Substitutions in an antibody Fv against a Pseudomonadota peptidase

The target was a peptidase from Pseudomonadota: MTLGARCARWPLALATCSLIALSWTTLSTSPPRLAYNASDSVPIGWYLITPTETLGAGALVLVHLPPAAMAFAAQRGYLPTNVPLLKTVVAVPPQNVCVRGDQVLVDGQIVTKRLHRDREGRALPTWQACRRLAGDELFLLSTTNPESFDSRYFGPVSAGAVIGRAQPLWLESRR

The starting Fv, numbered sequentially along each chain, was: VH: QVQLVQSGAEVKKPGASVKVSCKASGYTFILDALHWVRQAPGQGLEWMGYIYPFDGDTKYNEKFRGKATMTSDTSASTAYMELSSLRSDDTAVYYCARNDDDSPALAYWGQGTTVTVSS VL: DIVMTQSPSTLSASVGDRVTITCKASQDIDDDLAWYQQKPGKAPKLLISDATSLESGVPSRFSGSGSGTEFTLTISSLQPDDFATYFCQQYNEEPFTFGQGTKLEIK

The two are predicted to dock like this:
Amino acid sequence: MTLGARCARWPLALATCSLIALSWTTLSTSPPRLAYNASDSVPIGWYLITPTETLGAGALVLVHLPPAAMAFAAQRGYLPTNVPLLKTVVAVPPQNVCVRGDQVLVDGQIVTKRLHRDREGRALPTWQACRRLAGDELFLLSTTNPESFDSRYFGPVSAGAVIGRAQPLWLESRR
Amino acid sequence: QVQLVQSGAEVKKPGASVKVSCKASGYTFILDALHWVRQAPGQGLEWMGYIYPFDGDTKYNEKFRGKATMTSDTSASTAYMELSSLRSDDTAVYYCARNDDDSPALAYWGQGTTVTVSS
Amino acid sequence: DIVMTQSPSTLSASVGDRVTITCKASQDIDDDLAWYQQKPGKAPKLLISDATSLESGVPSRFSGSGSGTEFTLTISSLQPDDFATYFCQQYNEEPFTFGQGTKLEIK
Repeated sequence: MTLGARCARWPLALATCSLIALSWTTLSTSPPRLAYNASDSVPIGWYLITPTETLGAGALVLVHLPPAAMAFAAQRGYLPTNVPLLKTVVAVPPQNVCVRGDQVLVDGQIVTKRLHRDREGRALPTWQACRRLAGDELFLLSTTNPESFDSRYFGPVSAGAVIGRAQPLWLESRR
Repeated sequence: QVQLVQSGAEVKKPGASVKVSCKASGYTFILDALHWVRQAPGQGLEWMGYIYPFDGDTKYNEKFRGKATMTSDTSASTAYMELSSLRSDDTAVYYCARNDDDSPALAYWGQGTTVTVSS
Repeated sequence: DIVMTQSPSTLSASVGDRVTITCKASQDIDDDLAWYQQKPGKAPKLLISDATSLESGVPSRFSGSGSGTEFTLTISSLQPDDFATYFCQQYNEEPFTFGQGTKLEIK
């Protein structure tokens, strides 16, 4: 007696998806992570975080702030302590970066502006340098949020602080 | 008003060390870098490096690597530069300076500290 | 390192003269250049930042021009207070080097 194949499709599909997922996690040397972004720094939604050793300009990354920047942000109430953030790599070696007055420049082109004071009128750190990036230095910005606390205030960040490259999965303001 | 007040003149023998201080007032100390500039007698200006008191980051002119050590004390709003293994050619006026609000140009200067190394 | 070369090394002029001091960079530094005035026994004083931007409180007879590798400080009508040594400095890349200086003397 033949049974209808309709009831068997769902268990087989689930088993196949599970096997694919298990194979992917066992074959990856550094399994990817999921992260939800609720901040305005980048589009709100879910991101896939893939560890990587190579990063180019334009990459979105999940990163730990340097210890002094994290402490400052926590003291000011900008961020909870020990929360990694999504930022865009806007410059890598050997690119030139400058912060002069309220202008942030990469290779001589204005890419964003910095604020002199936060929303409560308190002075923000003034990283006022013009120099060529070297080593594993990355210049990290949110190019969509002018109030982002990032490299425009505390300078370049080591690539060692990057958890992984972020790719959008499900965005709440999809387009 | 931004003020940078340096420690007084020092006379040292070769092989000694000296620590010059630069006390800042009129702004929030950790928010701006402090630079050190050297001027030997009758000579021009030499940029030595800076310290960023926010995180203690330092950049040195390679000419002074190993000679100068820059530190800061946030609680005292004071930057320090230590010169080690002094030689007669370390005789100079040493300035601390703070960048302009809008550029790395040095808008605010200390009065200078004369370090004399007598043979 | 970027080498900054000033000319002339010494300049003699009279009150009322128009004087020009030139600073050449060994590579393109865009407009990342400052001009300083230093009188004997005094700290340097910033005159001009970003090649052309006059600092607050600096007399309008001082002006800066240039970009790339060649820069000029001009004093349109020399005053007695202007006899000093003048330095250029680049801050395009570290180390932030100075020119060797131009001594402006009374003729």

All structures and outcomes described here were computed, and none was measured in an experiment.

1. The first mutant combined heavy L31A with light N92E. Heavy L31, in CDR-H1, lay against target F72, A123, L124 and P125 and shared a backbone hydrogen bond with T126; light N92 grazed target C130. The pair sharply lowered predicted affinity, and no reliable binding mode emerged. Alanine probably left the nonpolar patch uncovered, although the two effects were not separated.

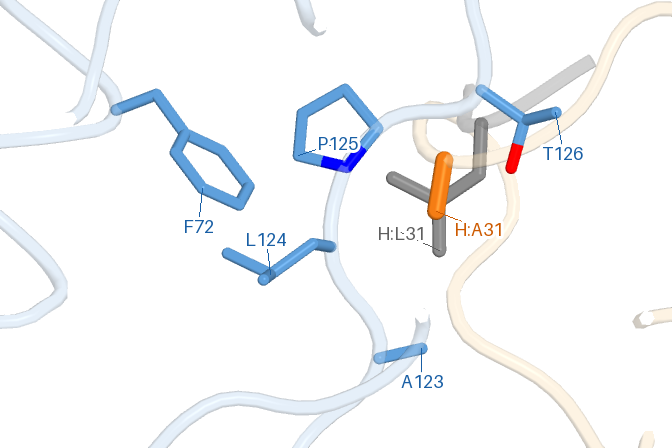
Heavy L31A, with the old side chain in gray, the new in orange, and target F72 and A123 to T126 in blue. These views use one predicted model apiece and draw its polar contacts as dashes; the discussion ignores those that don't recur across predictions.

2. Again from the starting design, heavy L31F replaced the same leucine, while light E94Q altered a residue at the fringe of target C130 and R131. With these substitutions, the binder was expected to bind far less tightly. It could not be placed with confidence. The patch may need leucine's shape as well as its hydrophobicity, though the light substitution could also have contributed.

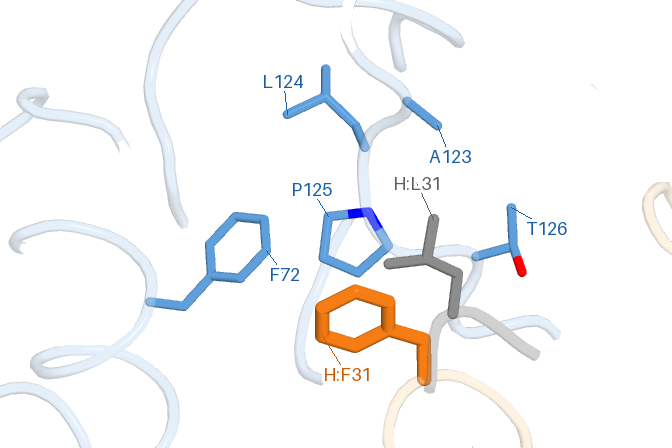
Heavy L31F beside target F72 and A123 to T126.

3. Heavy N99E came with light S53K and E93S. Heavy N99, in CDR-H3, brushed target T126 and Q128, light E93 brushed target C130 and R132, and light S53 had no lasting contact. The substitutions yielded a much looser predicted binder, with no dependable pose. Each altered charge, but the sparse original contacts did not explain the loss.

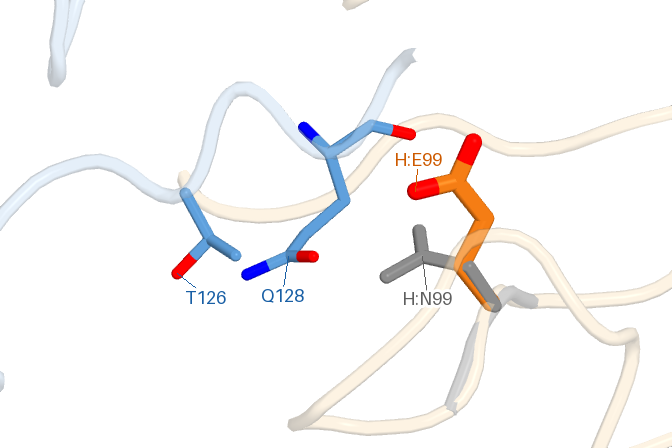
Heavy N99E, overlaid on the earlier pose, with target T126 and Q128.

4. Heavy D32N and S103G changed a CDR-H1 residue that skimmed target T126 and a CDR-H3 residue that skimmed target G101 and Q128. Predicted affinity improved, and this mutant became the running best. Both contacts stayed marginal and offered no explanation. Removing a charge or giving the loop glycine's flexibility may have helped.

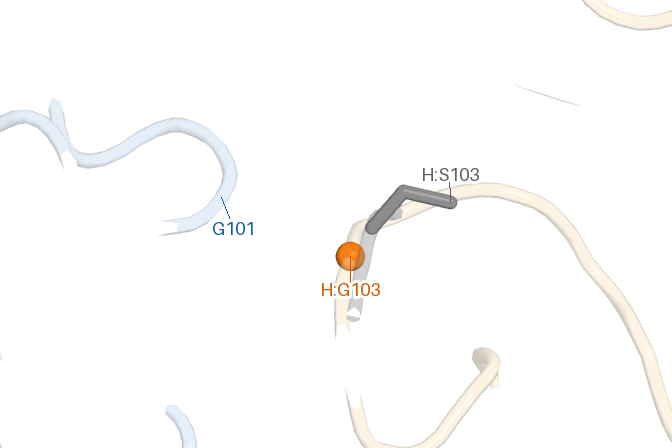
Heavy S103G near target G101, with the old binder overlaid on the new pose.

5. Heavy L31E and A33F were combined with light D32E. Heavy L31 covered target F72, A123 and P125, heavy A33 just reached target T126, and light D32 formed a salt bridge with target R100. Modelled affinity slipped. Heavy E31 kept the backbone bond to T126 but rested only on A123, heavy F33 met target W127, Q128 and A129, and the salt bridge survived. Placing a carboxylate at a nonpolar patch probably outweighed the added packing and the hydrogen bonds gained elsewhere.

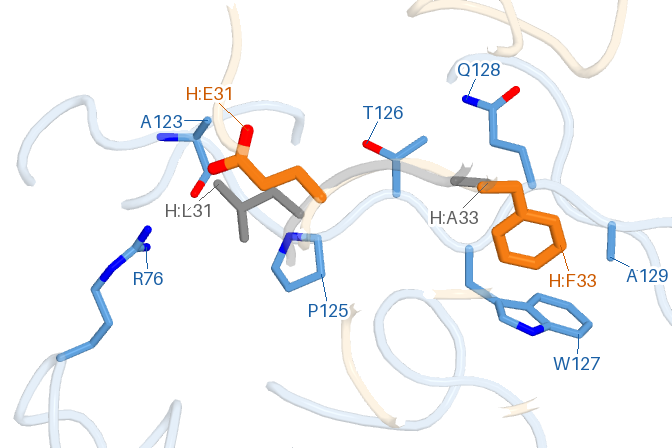
Heavy L31E and A33F with target R76, A123 and P125 to A129.

6. Heavy A33K and D102S and light E94Y replaced residues in faint contact with the target: the first with T126, the second with G101 and H116, and the third with A129 and C130. The set was expected to weaken the complex greatly. No trustworthy structure resulted, so the cause remained open, with added bulk and a shift toward positive charge both plausible.

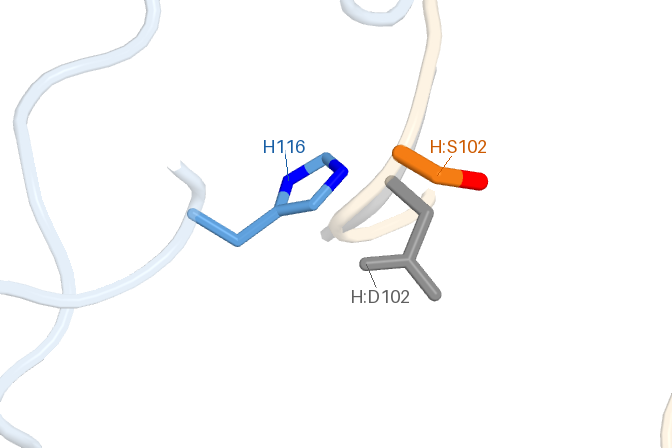
Heavy D102S beside target H116.

7. Heavy P104H alone replaced a CDR-H3 proline that grazed target Q128. It lowered predicted affinity. Yet the histidine settled against Q128, heavy Y52 gained hydrogen bonds to the backbone of target T126 and W127, and heavy D102 leaned on target H116. These gains did not account for the decline; proline may have held the loop in a useful shape.

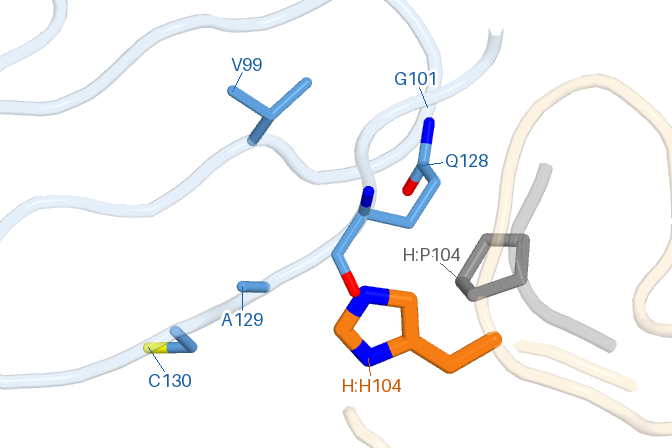
Heavy P104H among target V99, G101, Q128, A129 and C130.

8. Heavy Y52F removed the hydroxyl from a CDR-H2 tyrosine that rested on target T126 and W127 and hydrogen-bonded to the backbone of Y153. The binder was expected to bind more tightly, and the substitution was carried forward. Phenylalanine kept the packing without the hydrogen bond. That bond may not have repaid the cost of stripping water from the hydroxyl.

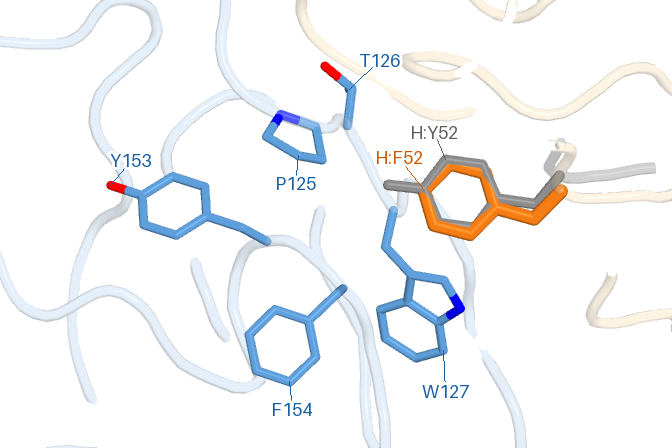
Heavy Y52F with target P125, T126, W127, Y153 and F154.

9. Heavy N32D and F52Y restored two starting residues, where asparagine had skimmed target T126 and phenylalanine had lain against T126 and W127. The pair yielded a far looser predicted binder than the running best. Heavy D32 hydrogen-bonded to target T126 and heavy Y52 regained its bond to target Y153, but heavy D57 lost a salt bridge with target R131. The returning hydroxyl was probably partly responsible, while the aspartate's share was uncertain.

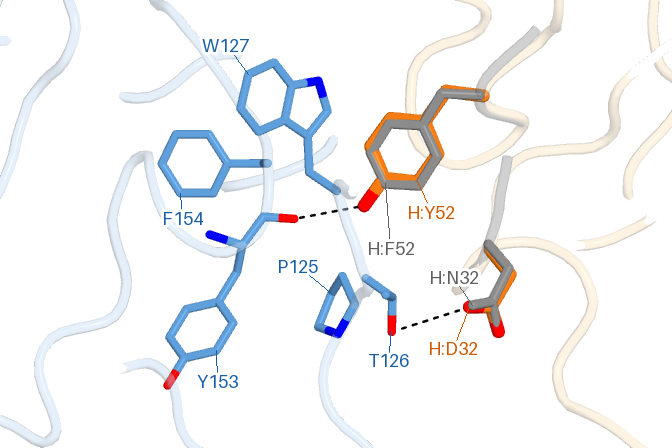
Heavy F52Y and N32D with target P125 to W127, Y153 and F154.

10. Heavy F52L and N99Q were joined by light N92L. Heavy F52 sat on target T126 and W127, heavy N99 lightly touched target T126 and Q128, and light N92 bordered target C98 and C130. Computed affinity diminished greatly, and no convincing pose was found. Leucine may have been a poor replacement for the flat aromatic ring, though it was not examined alone.

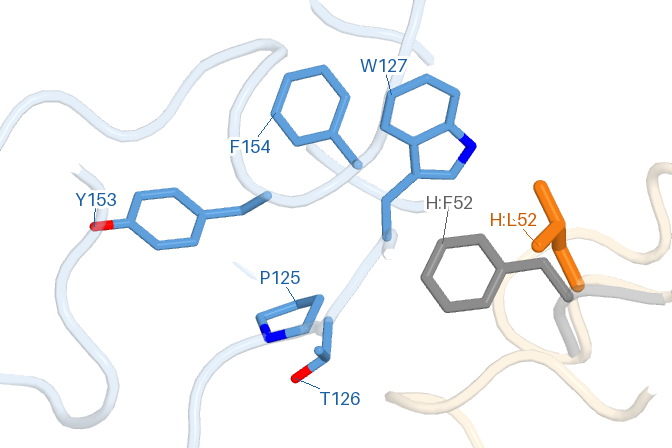
Heavy F52L, overlaid on the earlier pose, with target P125 to W127, Y153 and F154.

11. Heavy F52L was next combined with heavy D101Y and D102Q. In CDR-H3, D101 had grazed target H116 and T126, and heavy D102 had shared a backbone hydrogen bond with target G101. Predicted affinity fell steeply, again without a reliable pose. This second loss with leucine supported a need for the ring, but removing two acidic side chains could also have mattered.

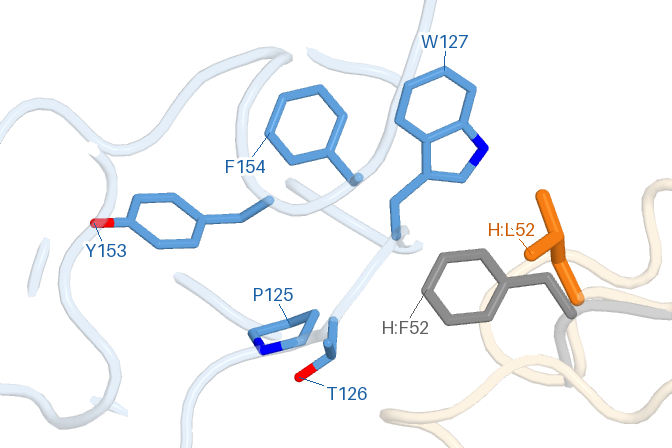
Heavy F52L, placed in the earlier pose, near target T126, W127, Y153 and F154.

12. Heavy F54Y was paired with light E94M. Heavy F54, in CDR-H2, nestled among the target's helical residues A68, A69, F72 and F154 and its loop residue P125. Light E94 shared a backbone hydrogen bond with target C130 and lay against R131. The pair was expected to weaken the complex severely, and the new contacts could not be assigned. A hydroxyl may have been unwelcome in that nonpolar pocket, or the acid beside R131 may have been missed.

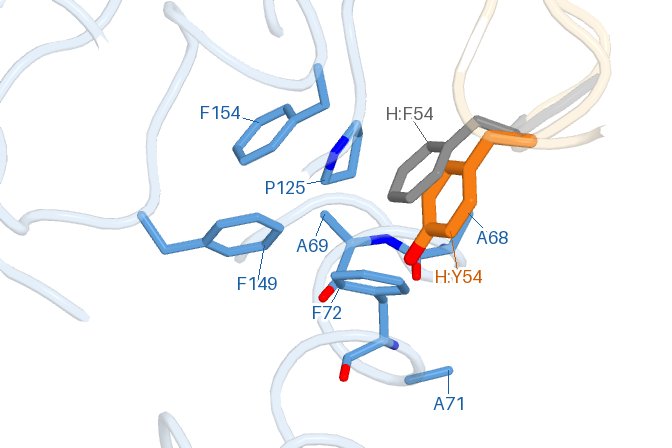
Heavy F54Y, overlaid on the earlier pose, amid target A68, A69, F72, P125 and F154.

13. Heavy N99Q and G103S altered two CDR-H3 residues, the first loosely touching target T126 and Q128, the second G101 and Q128. They kept predicted affinity about the same, and the running best stood. Glutamine retained the same faint contacts, serine brushed target R100 and Q128, and heavy D102 gained packing against target G101. These peripheral sites apparently tolerated modest, uncharged replacements, unless opposing effects cancelled.

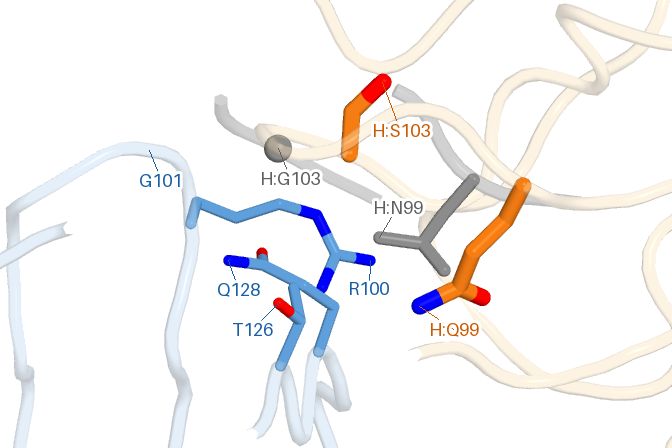
Heavy N99Q and G103S with target R100, G101, T126 and Q128.

14. Heavy N32D, N99Q and A107D were made together. Both asparagines lay at the edge of target T126, the second also reaching Q128, while heavy A107 in CDR-H3 had no steady contact. The binder was expected to bind more tightly, and all three were kept. Heavy D32 hydrogen-bonded to target T126, heavy Q99 stayed peripheral, and heavy D107 still lacked a partner. Heavy L31 gained packing on target L124, while heavy D57 lost its salt bridge to target R131 and light D32 its packing on target R100. The T126 bond had also appeared in the ninth mutant, so it could not by itself explain the gain.

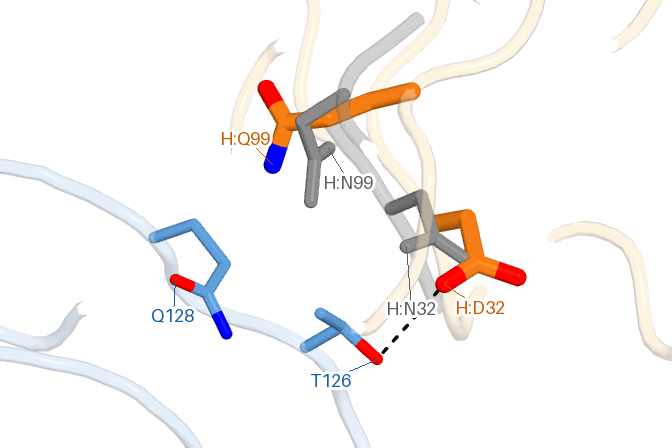
Heavy N99Q and N32D beside target T126 and Q128.

That mutant was the best overall, differing from the start by heavy Y52F, N99Q, S103G and A107D. It was predicted to bind far better than the start, with moderate confidence in the modelled interface. Its sequence was: VH: QVQLVQSGAEVKKPGASVKVSCKASGYTFILDALHWVRQAPGQGLEWMGYIFPFDGDTKYNEKFRGKATMTSDTSASTAYMELSSLRSDDTAVYYCARQDDDGPALDYWGQGTTVTVSS VL: DIVMTQSPSTLSASVGDRVTITCKASQDIDDDLAWYQQKPGKAPKLLISDATSLESGVPSRFSGSGSGTEFTLTISSLQPDDFATYFCQQYNEEPFTFGQGTKLEIK

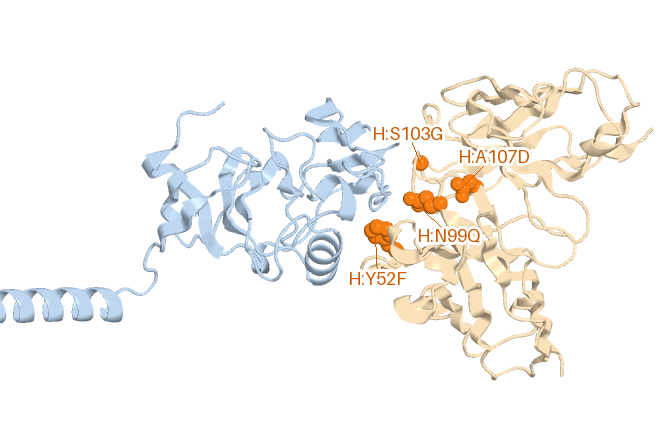
The final complex, with the target pale blue, the binder pale orange, and side chains that differ from the start as orange spheres.

The predictions favored a nonpolar core supplied by the heavy chain. Leucine at heavy 31 covered target F72 and A123 to P125, with heavy I30 alongside. Phenylalanine at heavy 52 lay on target T126 and W127, and phenylalanine at heavy 54 occupied the pocket around target A68, A69, F72 and F154. Polar contacts surrounded this core: heavy D32 bonded to target T126, heavy D101 to target Q128, heavy D102 to target G101 and H116, and light Y91 to target R100. Proline was favored at heavy 104, also against R100, and a neutral amide suited heavy 99.

Single substitutions argued against tyrosine at heavy 52 and histidine at heavy 104, even though both offered extra contacts. Less certainly, because other substitutions accompanied them, the predictions disfavored a small, aromatic or acidic residue at heavy 31, leucine at heavy 52 and tyrosine at heavy 54.